# Designing a nanobody against an Rrf2 family transcriptional regulator

The site on this Rrf2 family transcriptional regulator from Verrucomicrobiota posed a problem of mixed chemistry. Acidic, basic and hydroxyl-bearing side chains lay among a few nonpolar ones, spread over helices, strands and loops. Covering such a surface strips water from polar groups, a cost that a binder has to repay.

Target sequence: MRISQKLDYASRAMVHLARKHDGQSVVRADDIAESEAIPSSFLAQILHELKRTGLVTSRRGKTGGWKLASAPAETTLLSVVEALEPESLGQHFDTSGDSGAAVSKTWEEVRQISREILEKHTLESMATSAEPMFYI

Starting nanobody (VHH): EVQLVESGGGLVQTGDSLRLSCAASGSSGGFNGYAWFRQAPGKQRELVARVFGNGGTYYADFAKVRFTISRDTAKQTVYLQMSSLRPEDTAVYYCAVVGDDGRYWGQGTQVTVSS

Predicted complex (target, then binder):
């Protein structure tokens, strides 16, 4: 399994938007980049890609920004992976050779367990377990 | 103005199949994703399946084996093929689409599965 930097940054951005989600308000890209330690130009590319998948929407202009297209509970980390980089979890191996079937079965099991873990984590659950502000 | 026209619901028996359709119109920029949700009596609305703007799909656990989402991009229409229907699949099924500025809902179509 390989989680790219793009997927890691996209996941941080999605959890950030989930934390701020009220159905109406948008979050500025600058604020996401600062809060999540994501390079601004890379975040811009990531947000536009997320928009093309339908996971986020945007509002134009100086007062514009980004928001989730769906409620945080409706979106899992698995859905973020499937939207952006489905190949990162979907590698298949042939079953050739005397041991190929047995070995391939083990790899398939690892892939399935990884998918199950990602499906258990909604954006809502990750947003509520995010580190709180430390001090007053 | 975005408009969604859902069809294909009805009364069927356990084990039957049913195909839902949702035709979307009214967005000058098109739509970035489609989804089906359902709401059974007394329960919260839940995701069934989605198709992302790039064509990838995602299914809830209960839908993975028995349901298939698909779209016709030219017609801006999303489908839900439901197989091996069970009484617990009885619900109002809602289409949802993501446009440029937000998500839009259909009015829903009733699916009732008798034993």
């Amino acid at each position: 399994m390989r989680i790219s930097q793009k997927l890691d940054y996209a996941s941080r951005a999605m959890v950030h938007l989930a934390r701020k989600h009220d159905g109406q308000s948008v979050v500025r890209a600058d604020d996401i980049a600062e809060s999540e330690a994501i390079p601004s130009s890379f975040l811009a590319q990531i947000l536009h890609e997320l928009k093309r998948t339908g996971l986020v929407t945007s509002r134009r202009g100086k007062t514009g920004g980004w928001k989730l297209a769906s409620a945080p509970a409706e979106t899992t980390l698995l859905s973020v992976v499937e939207a952006l980089e489905p190949e990162s979890l979907g590698q298949h191996f042939d079953t050739s050779g005397d041991s190929g079937a047995a070995v391939s079965k083990t790899w398939e099991e690892v892939r399935q367990i990884s998918r199950e873990i990602l499906e258990k984590h909604t954006l809502e659950s990750m947003a509520t377990s995010a580190e709180p502000m430390f001090y007053i | 103005e975005v408009q969604l026209v859902e069809s294909g619901g009805g009364l069927v028996q356990t084990g039957d199949s049913l195909r839902l359709s949702c035709a979307a119109s009214g967005s000058s920029g098109g739509f970035n994703g489609y989804a089906w949700f359902r709401q059974a009596p007394g329960k919260q609305r839940e995701l069934v399946a989605r198709v992302f703007g790039n064509g990838g799909t995602y299914y809830a656990d209960f839908a993975k084996v028995r349901f298939t989402i698909s779209r016709d991009t030219a017609k801006q229409t999303v489908y839900l093929q439901m197989s091996s229907l069970r009484p617990e699949d009885t619900a109002v099924y809602y289409c949802a689409v993501v446009g440029d500025d937000g998500r839009y809902w259909g009015q829903g179509t009733q699916v009732t599965v008798s034993s």

Residues are numbered sequentially along each chain, not by an antibody scheme. All structures and binding changes were computed, and none was confirmed by measurement. Each variant was built on and compared with the best design so far, the incumbent.

## N32K/V98H/R103T

With N32K/V98H/R103T, predicted binding worsened sharply. In CDR1, N32 had rested against target R52 and shared a backbone hydrogen bond with target G54. In CDR3, V98 had covered target G54 and A69, while R103 had hydrogen-bonded to target A69 and S70 and formed a salt bridge with target E74. The variant could not be placed reliably. Losing the arginine's network was a plausible cause, but no replacement was tested alone.

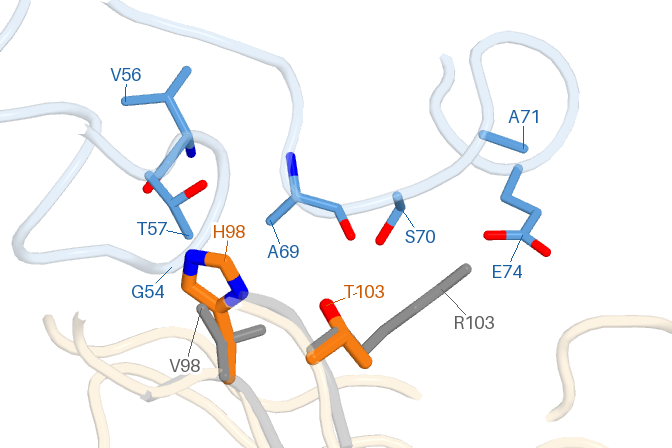
R103T and V98H are overlaid on the earlier pose near target G54, A69, S70 and E74, with old side chains gray, new ones orange and target residues blue. Throughout, dashed lines are the polar contacts of just the one model drawn; the discussion ignores those that don't recur across predictions.

## G102A

Introducing G102A was predicted to raise binding. This CDR3 position only grazed target T57, before and after, but its neighbours gained hydrogen bonds: D100 paired backbone to backbone with target S58, and the D101 backbone bonded to target T57. Alanine is less flexible than glycine, so it may have steadied the loop against the target strand. This variant became the incumbent.

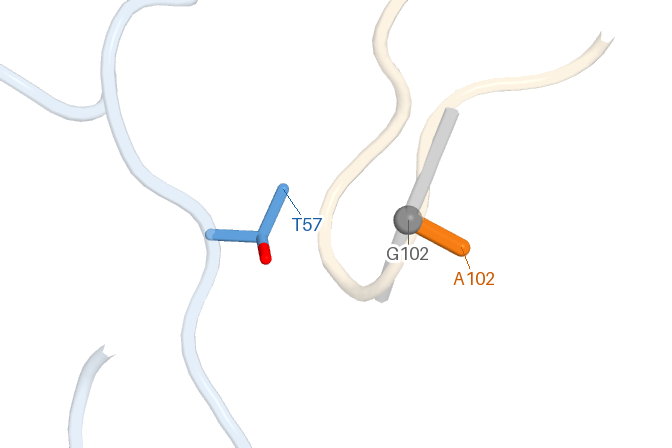
G102A is shown beside target T57.

## G33A/G56A/G99D

Carrying G33A/G56A/G99D, the nanobody was expected to bind more strongly than the incumbent. The direct contacts were faint: A33 in CDR1 brushed target G54 as well as T53, A56 in CDR2 just reached target E82, and D99 in CDR3 skimmed target T57 as glycine had.

Elsewhere, binder N32 and R50 gained hydrogen bonds to the backbones of target K51 and E74, respectively, while binder F52 lost its packing against target T53. Stiffer loops may again have helped, though no single replacement could be credited. All three were carried forward.

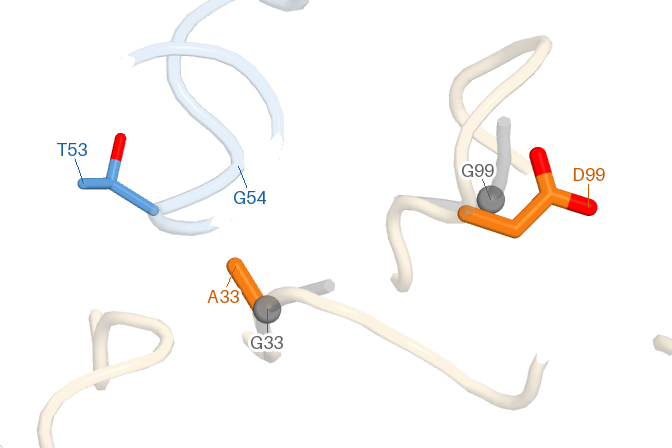
G33A and G99D are shown with target T53 and G54.

## F52L/T57V/Y58N

For the F52L/T57V/Y58N variant, computed affinity improved. All three positions lay in CDR2. L52 kept the phenylalanine's contacts with target L55 and A83 but gave up target S79. Y58 had leaned on target L78 and S79 and hydrogen-bonded to target E119, whereas N58 bonded to target S79 and E82. Binder position 57 stayed at the fringe of target E82.

An aliphatic group on the nonpolar patch and an amide beside a hydroxyl and a carboxylate made chemical sense, although their contributions were not separated. This variant became the incumbent.

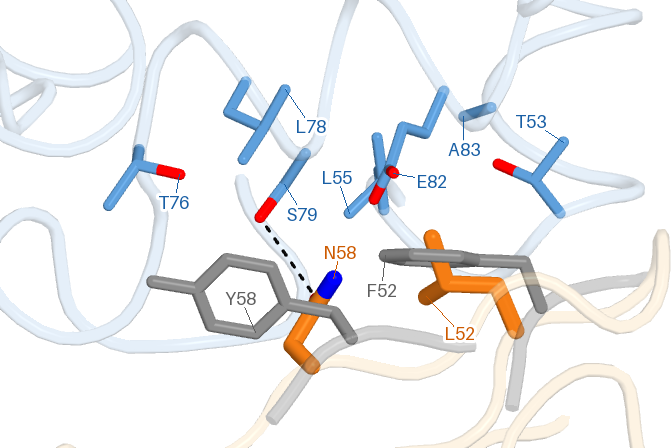
F52L and Y58N are shown among target L55, L78, S79, E82 and A83.

## D100Y

The predicted verdict on D100Y was much worse binding. D100 in CDR3 had lain against target K51 while its backbone paired with target S58. No dependable pose emerged with tyrosine. A small acidic side chain probably suited the neighbouring lysine better than a bulky, neutral ring did.

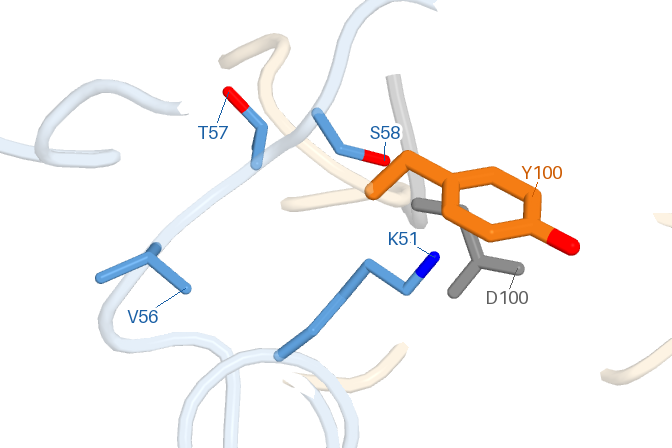
D100Y is overlaid on the earlier pose near target K51, T57 and S58.

## L52M/A56S/V98T

Introducing L52M/A56S/V98T lowered modelled binding greatly. L52 had contacted target L55 and A83, A56 had sat against target E82, and V98 had covered target G54 and A69. The variant's placement was uncertain. Two new hydroxyls and a longer, more flexible methionine may have disturbed this packing, conservative as each replacement looked.

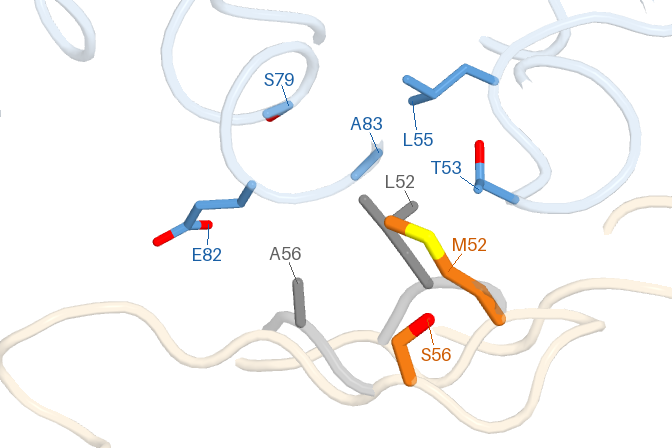
L52M and A56S are shown with target L55, E82 and A83.

## N32D/Y59L/R103S

With N32D/Y59L/R103S, the nanobody was predicted to be a far weaker binder, and no reliable complex was obtained. Serine was presumably too short to reproduce the bonds from R103 to target A69 and S70, and it offered no charge for target E74. Aspartate lacked the amide donor that N32 may have used on the target K51 backbone. Y59 in CDR2 had only skimmed target E119.

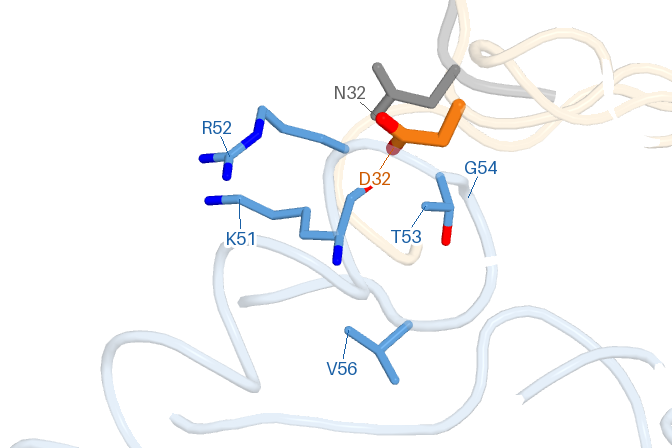
N32D is overlaid on the earlier pose near target K51, R52 and G54.

## L52P

For the L52P variant, computed affinity declined steeply. Leucine had spanned target L55 and A83, and the proline variant could not be positioned with confidence. Proline has less reach, restricts the backbone and lacks an amide hydrogen, so it may have cost both the packing and the shape of CDR2.

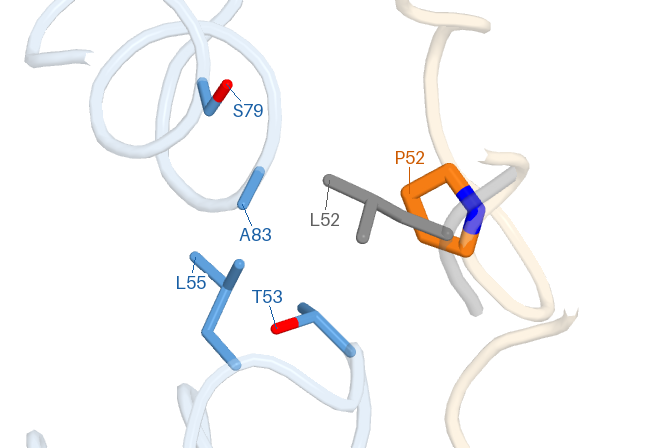
L52P is overlaid on the earlier pose beside target L55 and A83.

## N58L/D99L/D100Q

Predicted binding worsened greatly with N58L/D99L/D100Q, leaving no trustworthy pose. A leucine side chain could not supply the hydrogen bonds from N58 to target S79 and E82. The other replacements removed two negative charges from CDR3, one beside target K51 and one loosely near target T57. Any of these losses might have mattered.

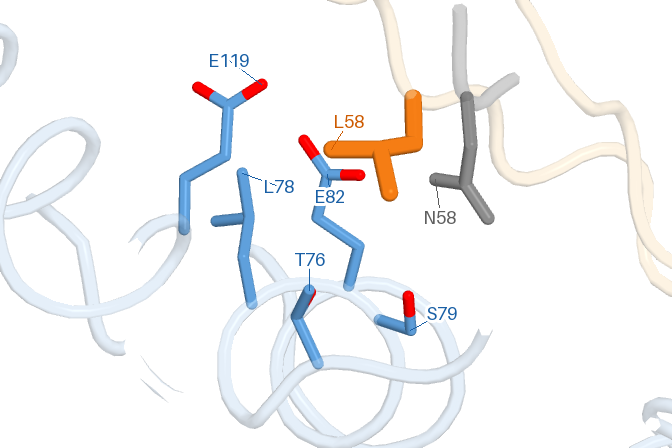
N58L is shown with target S79, E82 and E119.

## G53T/N58L/D100Y

Introducing G53T/N58L/D100Y was expected to lower binding severely. G53 in CDR2 had shared a backbone hydrogen bond with target T53, a close approach that a branched side chain might hinder. The variant's geometry remained unresolved, however, and D100Y had already been very damaging alone, so little could be inferred about the other two.

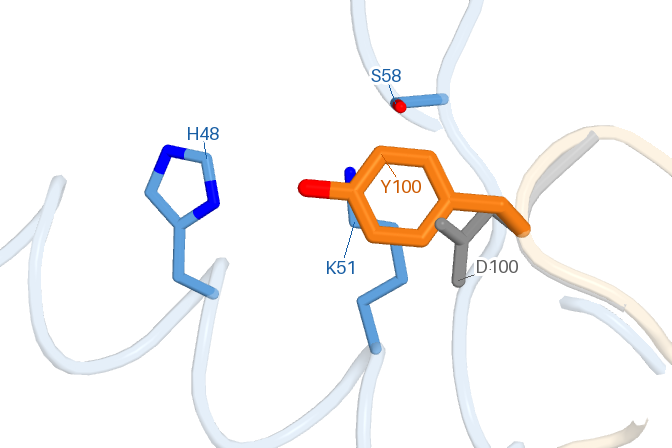
D100Y is overlaid on the earlier pose near target H48, K51 and S58.

## D101L

Carrying D101L, the nanobody was predicted to bind about as well as the incumbent. This CDR3 residue hydrogen-bonded to target T57 through its backbone, and leucine kept that bond, which probably explained why the acid was dispensable. The incumbent retained D101.

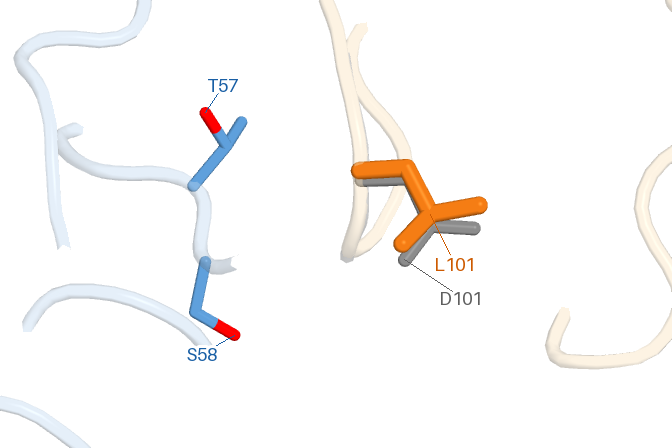
D101L is shown beside target T57 and S58.

## N54F/D100W/R103E

For the N54F/D100W/R103E variant, modelled affinity fell sharply, and no credible pose was found. N54 in CDR2 had hydrogen-bonded to the backbones of target E82 and A83, which a phenyl ring cannot do. Tryptophan added bulk at the position facing target K51, and glutamate reversed the charge that had paired with target E74. Each was a possible cause.

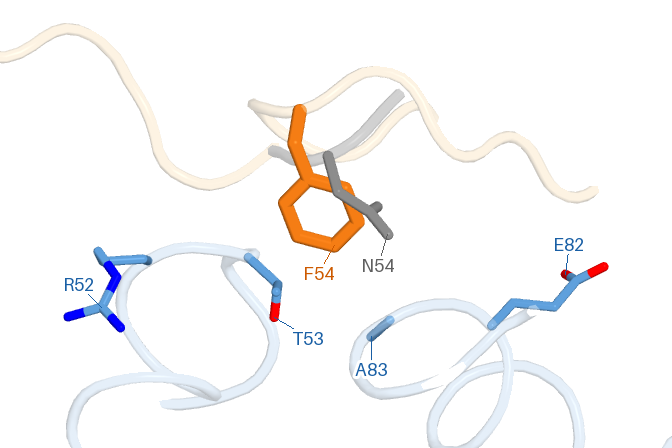
N54F is overlaid on the earlier pose near target T53, E82 and A83.

## L52Q

The computed verdict on L52Q was far poorer binding, with no settled placement. Glutamine is close to leucine in size and lacks proline's backbone constraint. The likely problem was therefore polarity, since target L55 and A83 offered no side-chain partners for an amide.

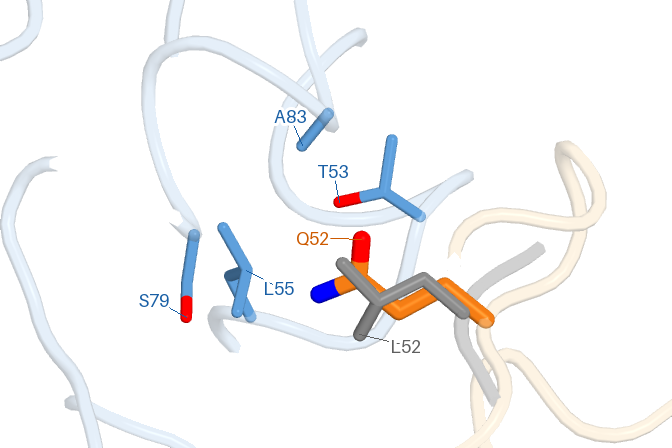
L52Q is overlaid on the earlier pose beside target L55 and A83.

## N54G/D100E/R103Q

Introducing N54G/D100E/R103Q cut predicted binding heavily, and the new contacts could not be assigned. Glycine removed the amide beside target E82 and A83, and glutamate lengthened the acid beside target K51. Glutamine could still form hydrogen bonds, but not a salt bridge with target E74. Keeping a negative charge at binder position 100 was not enough in this combination.

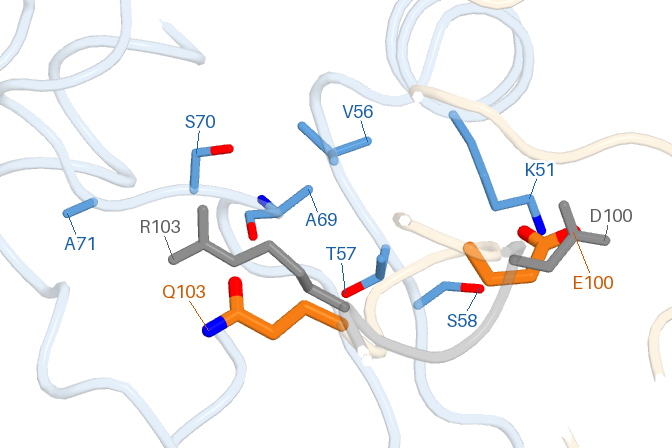
R103Q and D100E are overlaid on the earlier pose near target K51, S58, A69 and S70.

## D101R

With D101R, the nanobody was expected to bind much like the incumbent. The backbone hydrogen bond to target T57 survived the charge reversal. Acidic, nonpolar and basic residues had now performed similarly here, suggesting that the side chain contributed little. The replacement was not kept.

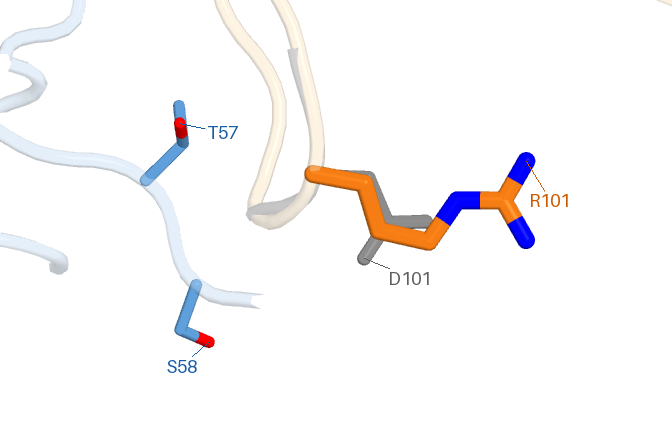
D101R is shown beside target T57 and S58.

## G53V/N58Y/D100E

For the G53V/N58Y/D100E variant, computed affinity declined greatly. V53 lost the backbone hydrogen bond to target T53 and merely brushed target R52 and T53, while binder N54 stopped packing against target A83. Restoring Y58 forfeited the bonds to target S79 and E82 without recovering any lasting contact. E100 preserved the contacts with target K51 and S58, so the CDR2 replacements seemed the likelier cause.

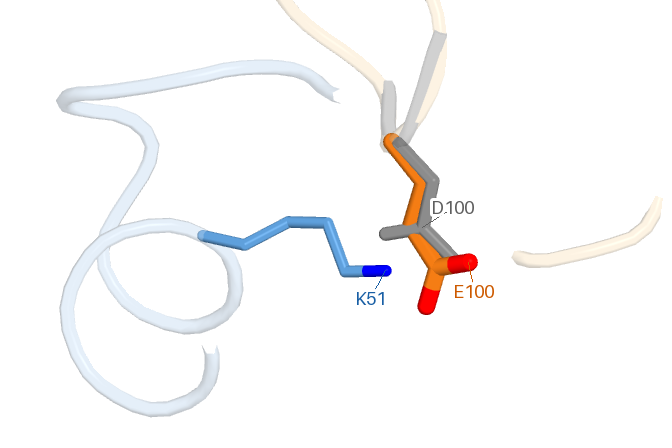
D100E is shown beside target K51.

## The resulting design and what the predictions favored

The best design carried G33A/F52L/G56A/T57V/Y58N/G99D/G102A. It was predicted to bind far better than the starting nanobody, with a confidently modelled interface.

Final sequence: EVQLVESGGGLVQTGDSLRLSCAASGSSGGFNAYAWFRQAPGKQRELVARVLGNGAVNYADFAKVRFTISRDTAKQTVYLQMSSLRPEDTAVYYCAVVDDDARYWGQGTQVTVSS

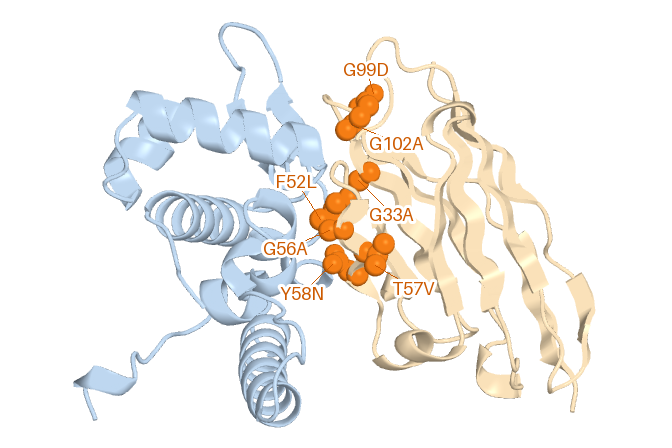
The whole complex is shown with the target pale blue, the binder pale orange and the side chains that differ from the start as orange spheres.

In CDR2, the predictions favored nonpolar L52 against target L55 and A83, with G53 allowing a close backbone approach to target T53. The short amides N54 and N58 supplied hydrogen bonds around target S79, E82 and A83. In CDR3, they favored V98 over target G54 and A69, D100 beside target K51 and S58, and positively charged R103 at target A69, S70 and E74. Binder N32 engaged target K51 and R52, while binder F37, R50 and K64 made supporting contacts that were never varied.

Alanine in place of loop glycine was favored at binder position 102, and as part of a group at 33 and 56. Position 101 tolerated both replacements tried. The clearest things to avoid were proline or glutamine at 52 and tyrosine at 100, each tested alone. Combined replacements also argued, less directly, against branching at 53, removing the amides at 54 and 58, or giving up the arginine at 103.